Client: The target is the preprotein translocase subunit SecB from Sphaerisporangium.

Its sequence: MTTGKEPPGAVDALVERISDRVELQDITPVAFSAERLKPGDGVELKMALASAAATADGSLSYKFDLTGRVLDGDDESIVTFSVSMVVTYVPRDPDHEALTEDTSALKVFGEQVAWVEVYPYLREAVQAVLGRLRIHAFQLPMLRPASGLEADVTG

The starting minibinder: MKELKEKYRKELIKILKEKYGIEVKPSNESIPDNWIHIRVEKDGEEISISVDLIRGLVWISKEGKSIILLQEKPETLEEIKKTFIKYLDEVLKQ

Consultant: Every structure and outcome here is a computed prediction, with no experiment to confirm it.

Client: What does I31V/I68V do to the starting binder?

Consultant: Binder Ile31 grazes target Val30 and Ala31, while Ile68 rests against target Thr103, Leu106 and Lys107. Predicted affinity rises, making this the reference. Val31 settles against Ala31, and Val68 keeps its partners and adds target Ala53. Shorter branched side chains may fit more snugly, though either edit could be responsible.

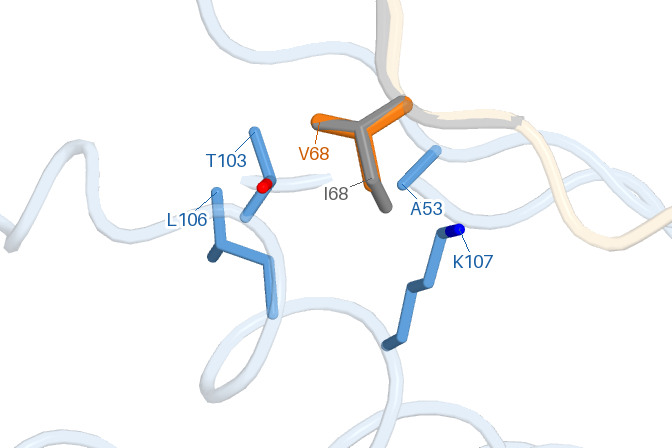
I68V beside target Ala53, Thr103, Leu106 and Lys107, with the old side chain gray, the new one orange and target residues blue. In every panel, a dashed line is a polar contact in that particular model; a bond that most other predictions lack is treated as absent in the text.

Client: What about P32R/V68L?

Consultant: Binder Pro32 lies against target Val30, and Val68 has the four partners just named. Predicted affinity falls. Arg32 adds a hydrogen bond to the backbone of target Pro29, but Leu68 loses Lys107, and binder Gly64 loses its backbone bond to target Leu49. Leucine's shape or a loosened loop may be the cost.

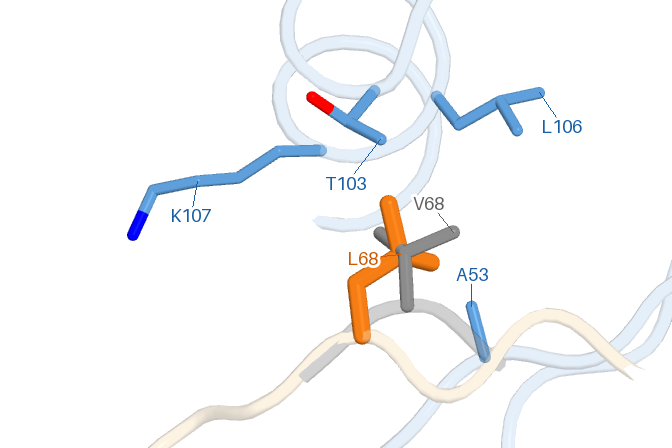
V68L with target Ala53, Thr103, Leu106 and Lys107.

Client: And H37T/V68L?

Consultant: Binder His37 covers target Val30 and Ala31, and position 68 is still valine. Predicted affinity is lower. Thr37 hardly reaches Ala31, and Leu68 now loses target Leu106. Both leucine variants shed a contact on the target helix, suggesting valine fits better, although neither isolates that edit.

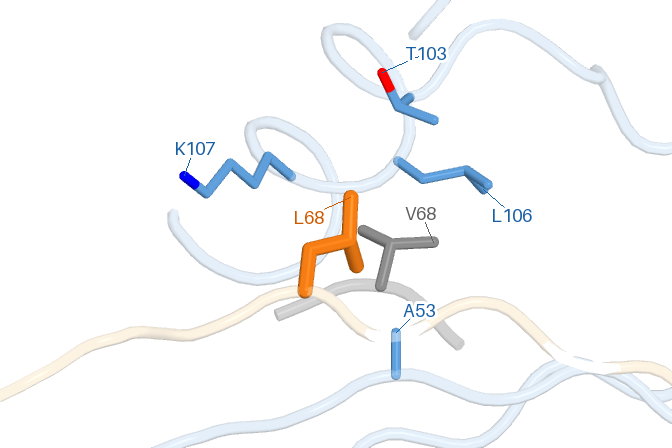
V68L among target Ala53, Thr103, Leu106 and Lys107.

Client: How does R55S/L57W fare?

Consultant: Binder Arg55 brushes target Gln25, Ser61 and Thr88, and Leu57 skims target Ala56 and Ser61. Predicted affinity falls. Trp57 spreads over target Ala54, Thr55, Ala56, Ser59 and Ser61, but Ser55 makes no lasting contact and binder Leu70 leaves target Glu101. The added bulk may disturb neighboring contacts, or the positive charge may be missed.

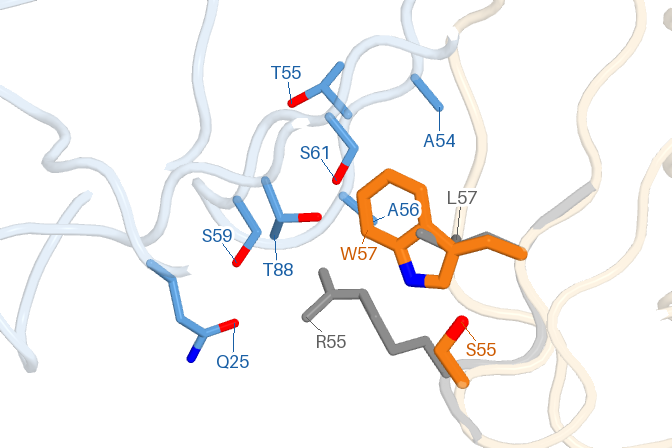
L57W and R55S with target Gln25, Ala54, Thr55, Ala56, Ser59, Ser61 and Thr88.

Client: What happens with W35F/K73R?

Consultant: Binder Trp35, on the first strand, sits against target Val30 and Val86; Lys73, in a loop, touches target Asp57. Predicted affinity is higher, and both edits enter the reference. Phe35 keeps both valines, Arg73 forms a salt bridge with Asp57, and binder Trp59 gains a hydrogen bond to the backbone of target Ser61. A smaller ring seems sufficient for this hydrophobic patch.

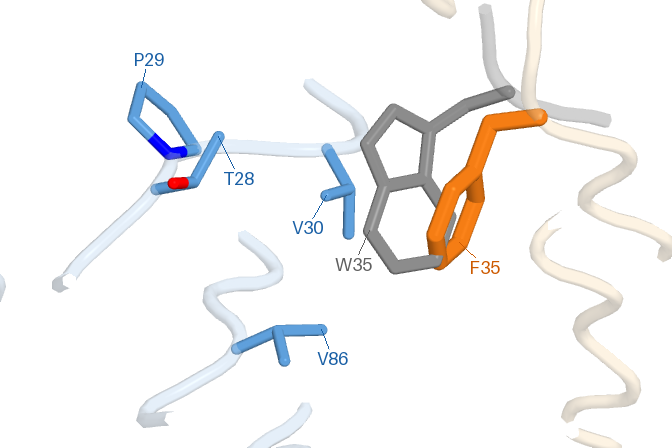
W35F with target Thr28, Pro29, Val30 and Val86.

Client: What does P32I/R73E give?

Consultant: Binder Pro32 contacts target Val30, and Arg73 pairs with target Asp57. Predicted affinity falls sharply. Ile32 still meets Val30, but the salt bridge disappears and binder Glu29 loses target Phe32, Ser33 and Ser82. Glu73 probably repels Asp57, and removing proline may unsettle the loop carrying Glu29.

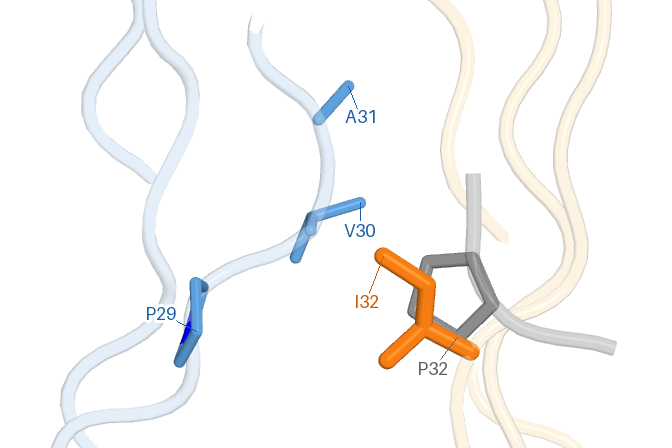
P32I with target Pro29, Val30 and Ala31.

Client: And the step V68S/L70M?

Consultant: On the binder's fourth strand, Val68 nestles between target Ala53 and the helix, and Leu70 touches target Glu101 and Thr103. Predicted affinity is much lower. Ser68 and Met70 make backbone bonds to the target strand, but their helix contacts vanish. Serine is probably too small and polar for this spot, though methionine may share the blame.

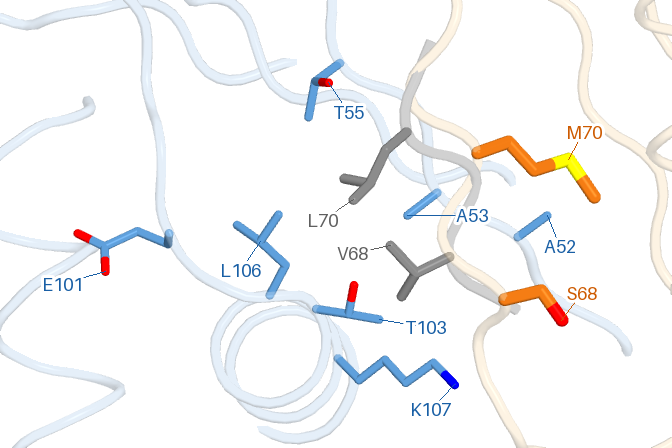
V68S and L70M with target Ala52, Ala53, Thr55, Glu101, Thr103, Leu106 and Lys107.

Client: What about S61K/R73V?

Consultant: Binder Ser61 lies against target Ala50 and Ser51 and hydrogen-bonds to target Asp65; Arg73 holds its salt bridge. Predicted affinity falls steeply. The model cannot place this binder reliably, so there are no new contacts to read. Lysine may crowd a tight space, and valine cannot pair with an acid.

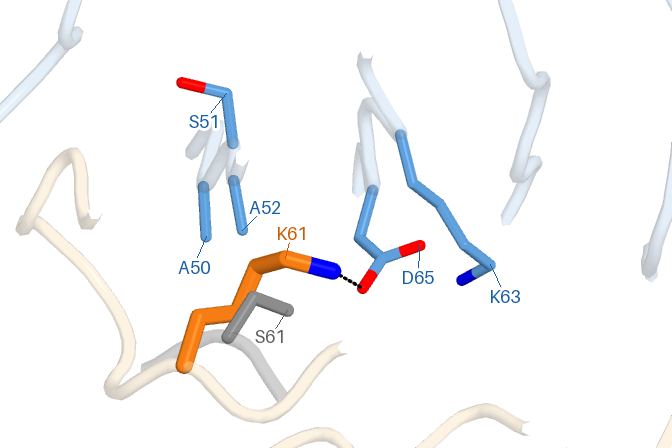
S61K with target Ala50, Ser51, Ala52, Lys63 and Asp65.

Client: How does R55L/I67N compare?

Consultant: In the current reference, binder Arg55 hydrogen-bonds to target Gln25 and Thr88, and the backbone of Ile67 pairs with target Ser51 and Ala53. Predicted affinity is lower. Asn67 preserves the pairing and touches target Ala52, but Leu55 finds no stable partner. As with serine there, losing a long, positive side chain is a plausible cause.

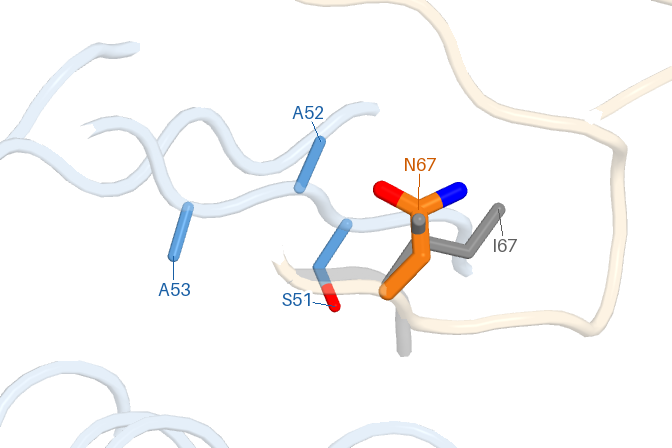
I67N with target Ser51, Ala52 and Ala53.

Client: What comes of R55K/R73K?

Consultant: Binder Arg55 bonds to target Gln25 and Thr88, and Arg73 to target Asp57. Predicted affinity is essentially unchanged, and the reference stays. Lys73 keeps the salt bridge, while Lys55 only skims its partners. Positive charge may therefore matter more than arginine's particular hydrogen bonds, which also hints that Phe35 contributed to the earlier gain.

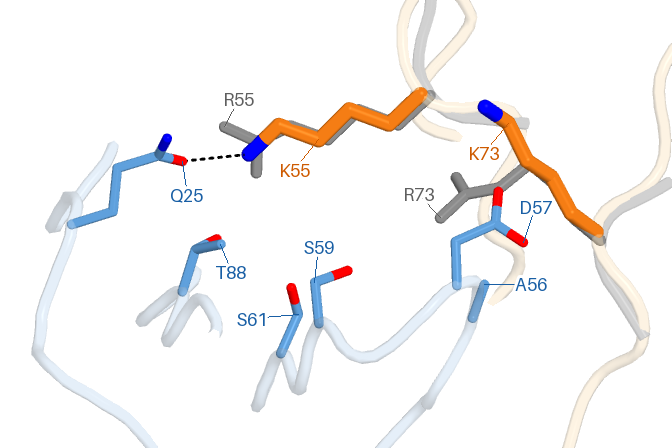
R55K and R73K with target Gln25, Ala56, Asp57, Ser59, Ser61 and Thr88.

Client: And K65R/I67D?

Consultant: Binder Lys65 and Ile67 both bond through their backbones to target Ser51, and Ile67 also to Ala53. Predicted affinity falls. Those bonds survive, although binder Glu29 slips off target Phe32 and Ser66 off target Lys107. The contacts offer little explanation; aspartate's poor fit to strands is one possibility.

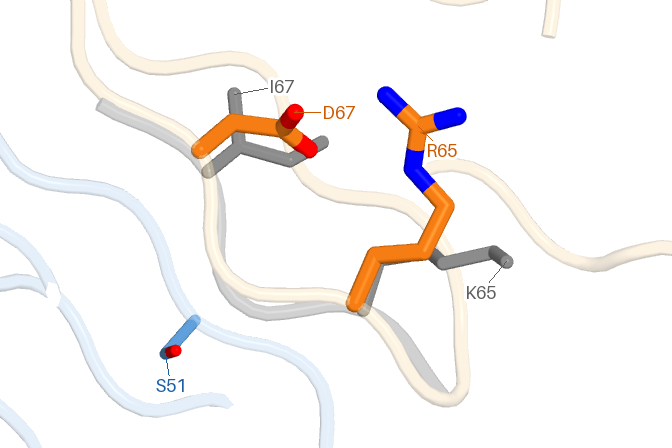
I67D and K65R with target Ser51.

Client: What does S30I/I67S do?

Consultant: Binder Ser30 makes a backbone bond with target Phe32, and Ile67 does so with target Ser51 and Ala53. Predicted affinity rises, so this becomes the reference. Both pairings remain, Ser67 touches target Ala52, and binder Leu70 gains target Thr55. A small side chain may let the strands approach more closely, but Asn67 also reached Ala52 in a weaker-ranked design, and Ile30 could equally be responsible.

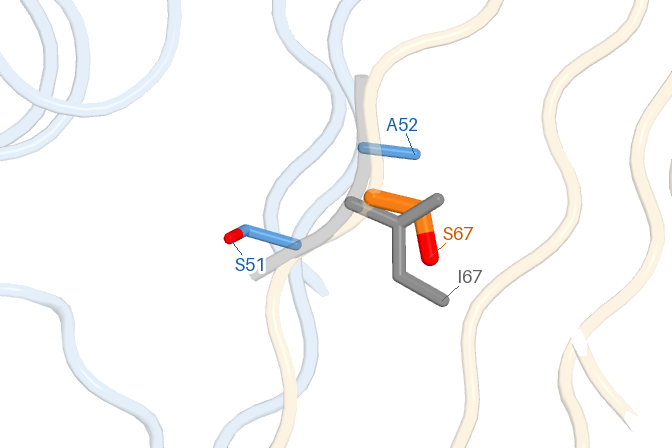
I67S with target Ser51 and Ala52.

Client: How about N34R/E90L?

Consultant: Neither binder Asn34, in a loop, nor Glu90, on the second helix, has a consistent target contact. Predicted affinity is higher, and both edits carry forward. Arg34 just grazes target Thr28, and Leu90 stays clear of the target. Binder Phe35 trades target Val86 for Thr28, and His37 regains target Val30. Any benefit looks indirect, and these contacts leave it largely unexplained.

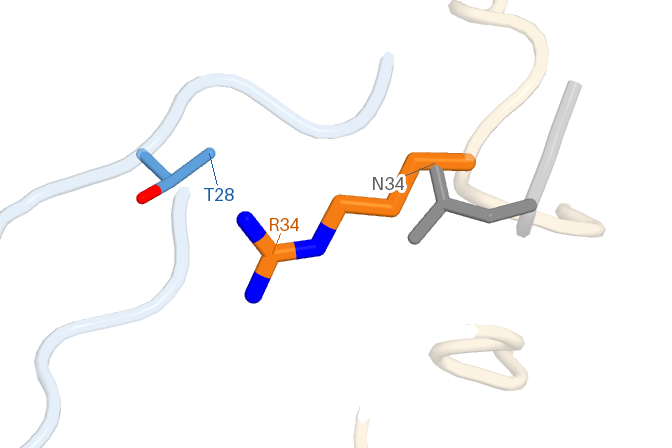
N34R with target Thr28.

Client: What happens with P32K/V58A?

Consultant: Binder Pro32 lightly touches target Pro29 and Val30, and Val58 just reaches target Ala54. Predicted affinity falls substantially. Ala58 keeps that faint contact, and Lys32 bonds to the backbone of Val30. However, binder Ile30 loses its backbone bond to target Phe32, and Glu29 loses target Ser33 and Ser82. Proline may hold this loop in shape, though shrinking Val58 could also destabilize the binder's sheet.

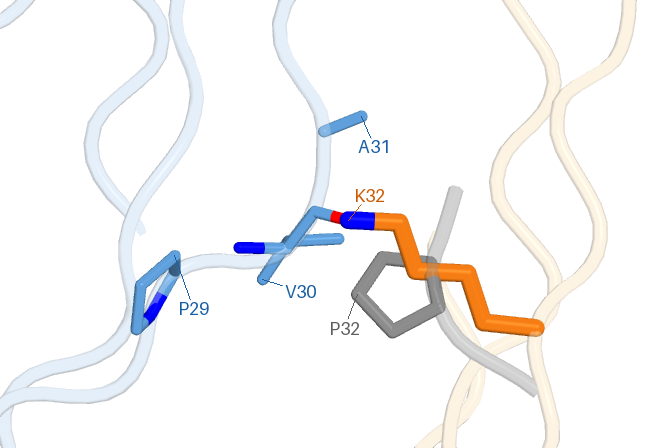
P32K with target Pro29, Val30 and Ala31.

Client: And F35L/G64D?

Consultant: Binder Phe35 rests on target Thr28 and Val30, and Gly64, in a loop, forms a backbone bond with target Leu49. Predicted affinity is far lower. Leu35 retains only Val30, while Asp64 keeps the backbone bond. So small a contact change hardly explains the drop; the turn may need glycine's flexibility, or the patch an aromatic ring.

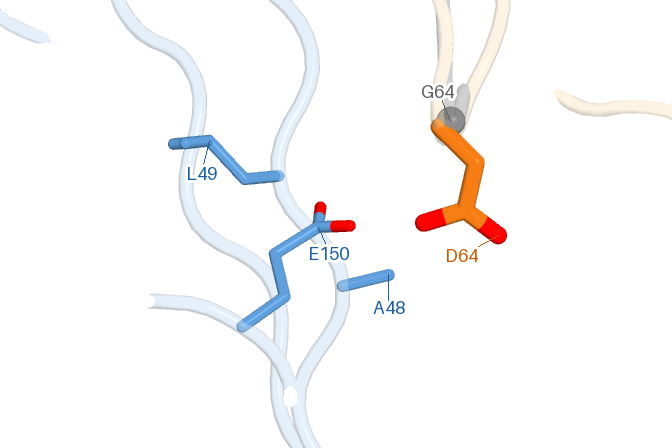
G64D with target Ala48, Leu49 and Glu150.

Client: Which design comes out best overall?

Consultant: The one combining S30I/I31V/N34R/W35F/I67S/I68V/K73R/E90L. Its predicted affinity is much higher than the starting binder's, and its interface is modelled with confidence.

Its sequence: MKELKEKYRKELIKILKEKYGIEVKPSNEIVPDRFIHIRVEKDGEEISISVDLIRGLVWISKEGKSSVLLQERPETLEEIKKTFIKYLDLVLKQ

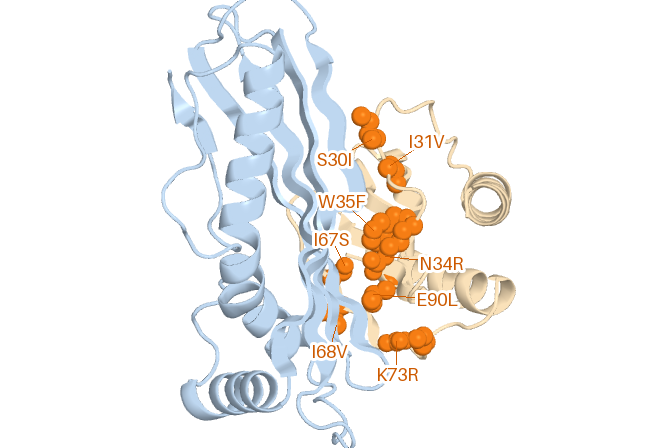
The whole final complex, with the target pale blue, the binder pale orange and side chains that differ from the start as orange spheres.

Client: So what does this target want from a binder?

Consultant: The predictions favor backbone pairing along two target strands: binder positions 64, 65, 67, 69 and 71 run beside target Leu49 to Thr55, and position 30 pairs with target Phe32. Between these, binder Trp59, never varied, lies across target Ala52 to Ala54, Lys63 and Val86, while Ser48 and Ser50 hydrogen-bond to target Lys63.

For binder side chains, they favor a compact hydrophobe such as valine at 68, against target Ala53 and the Thr103 to Lys107 helix, with leucine at 70. Phe35 and His37 suit the surface around target Val30, and serine is accommodated at 67. Arginine or lysine suits 73, facing target Asp57, and 55, near target Gln25 and Asp26.

They disfavor replacing binder Pro32 or Gly64, lysine at 61, leucine or serine at 68, aspartate at 67, and removing the positive charge at 55 or 73. Because every edit came with a partner, each of these preferences remains an inference.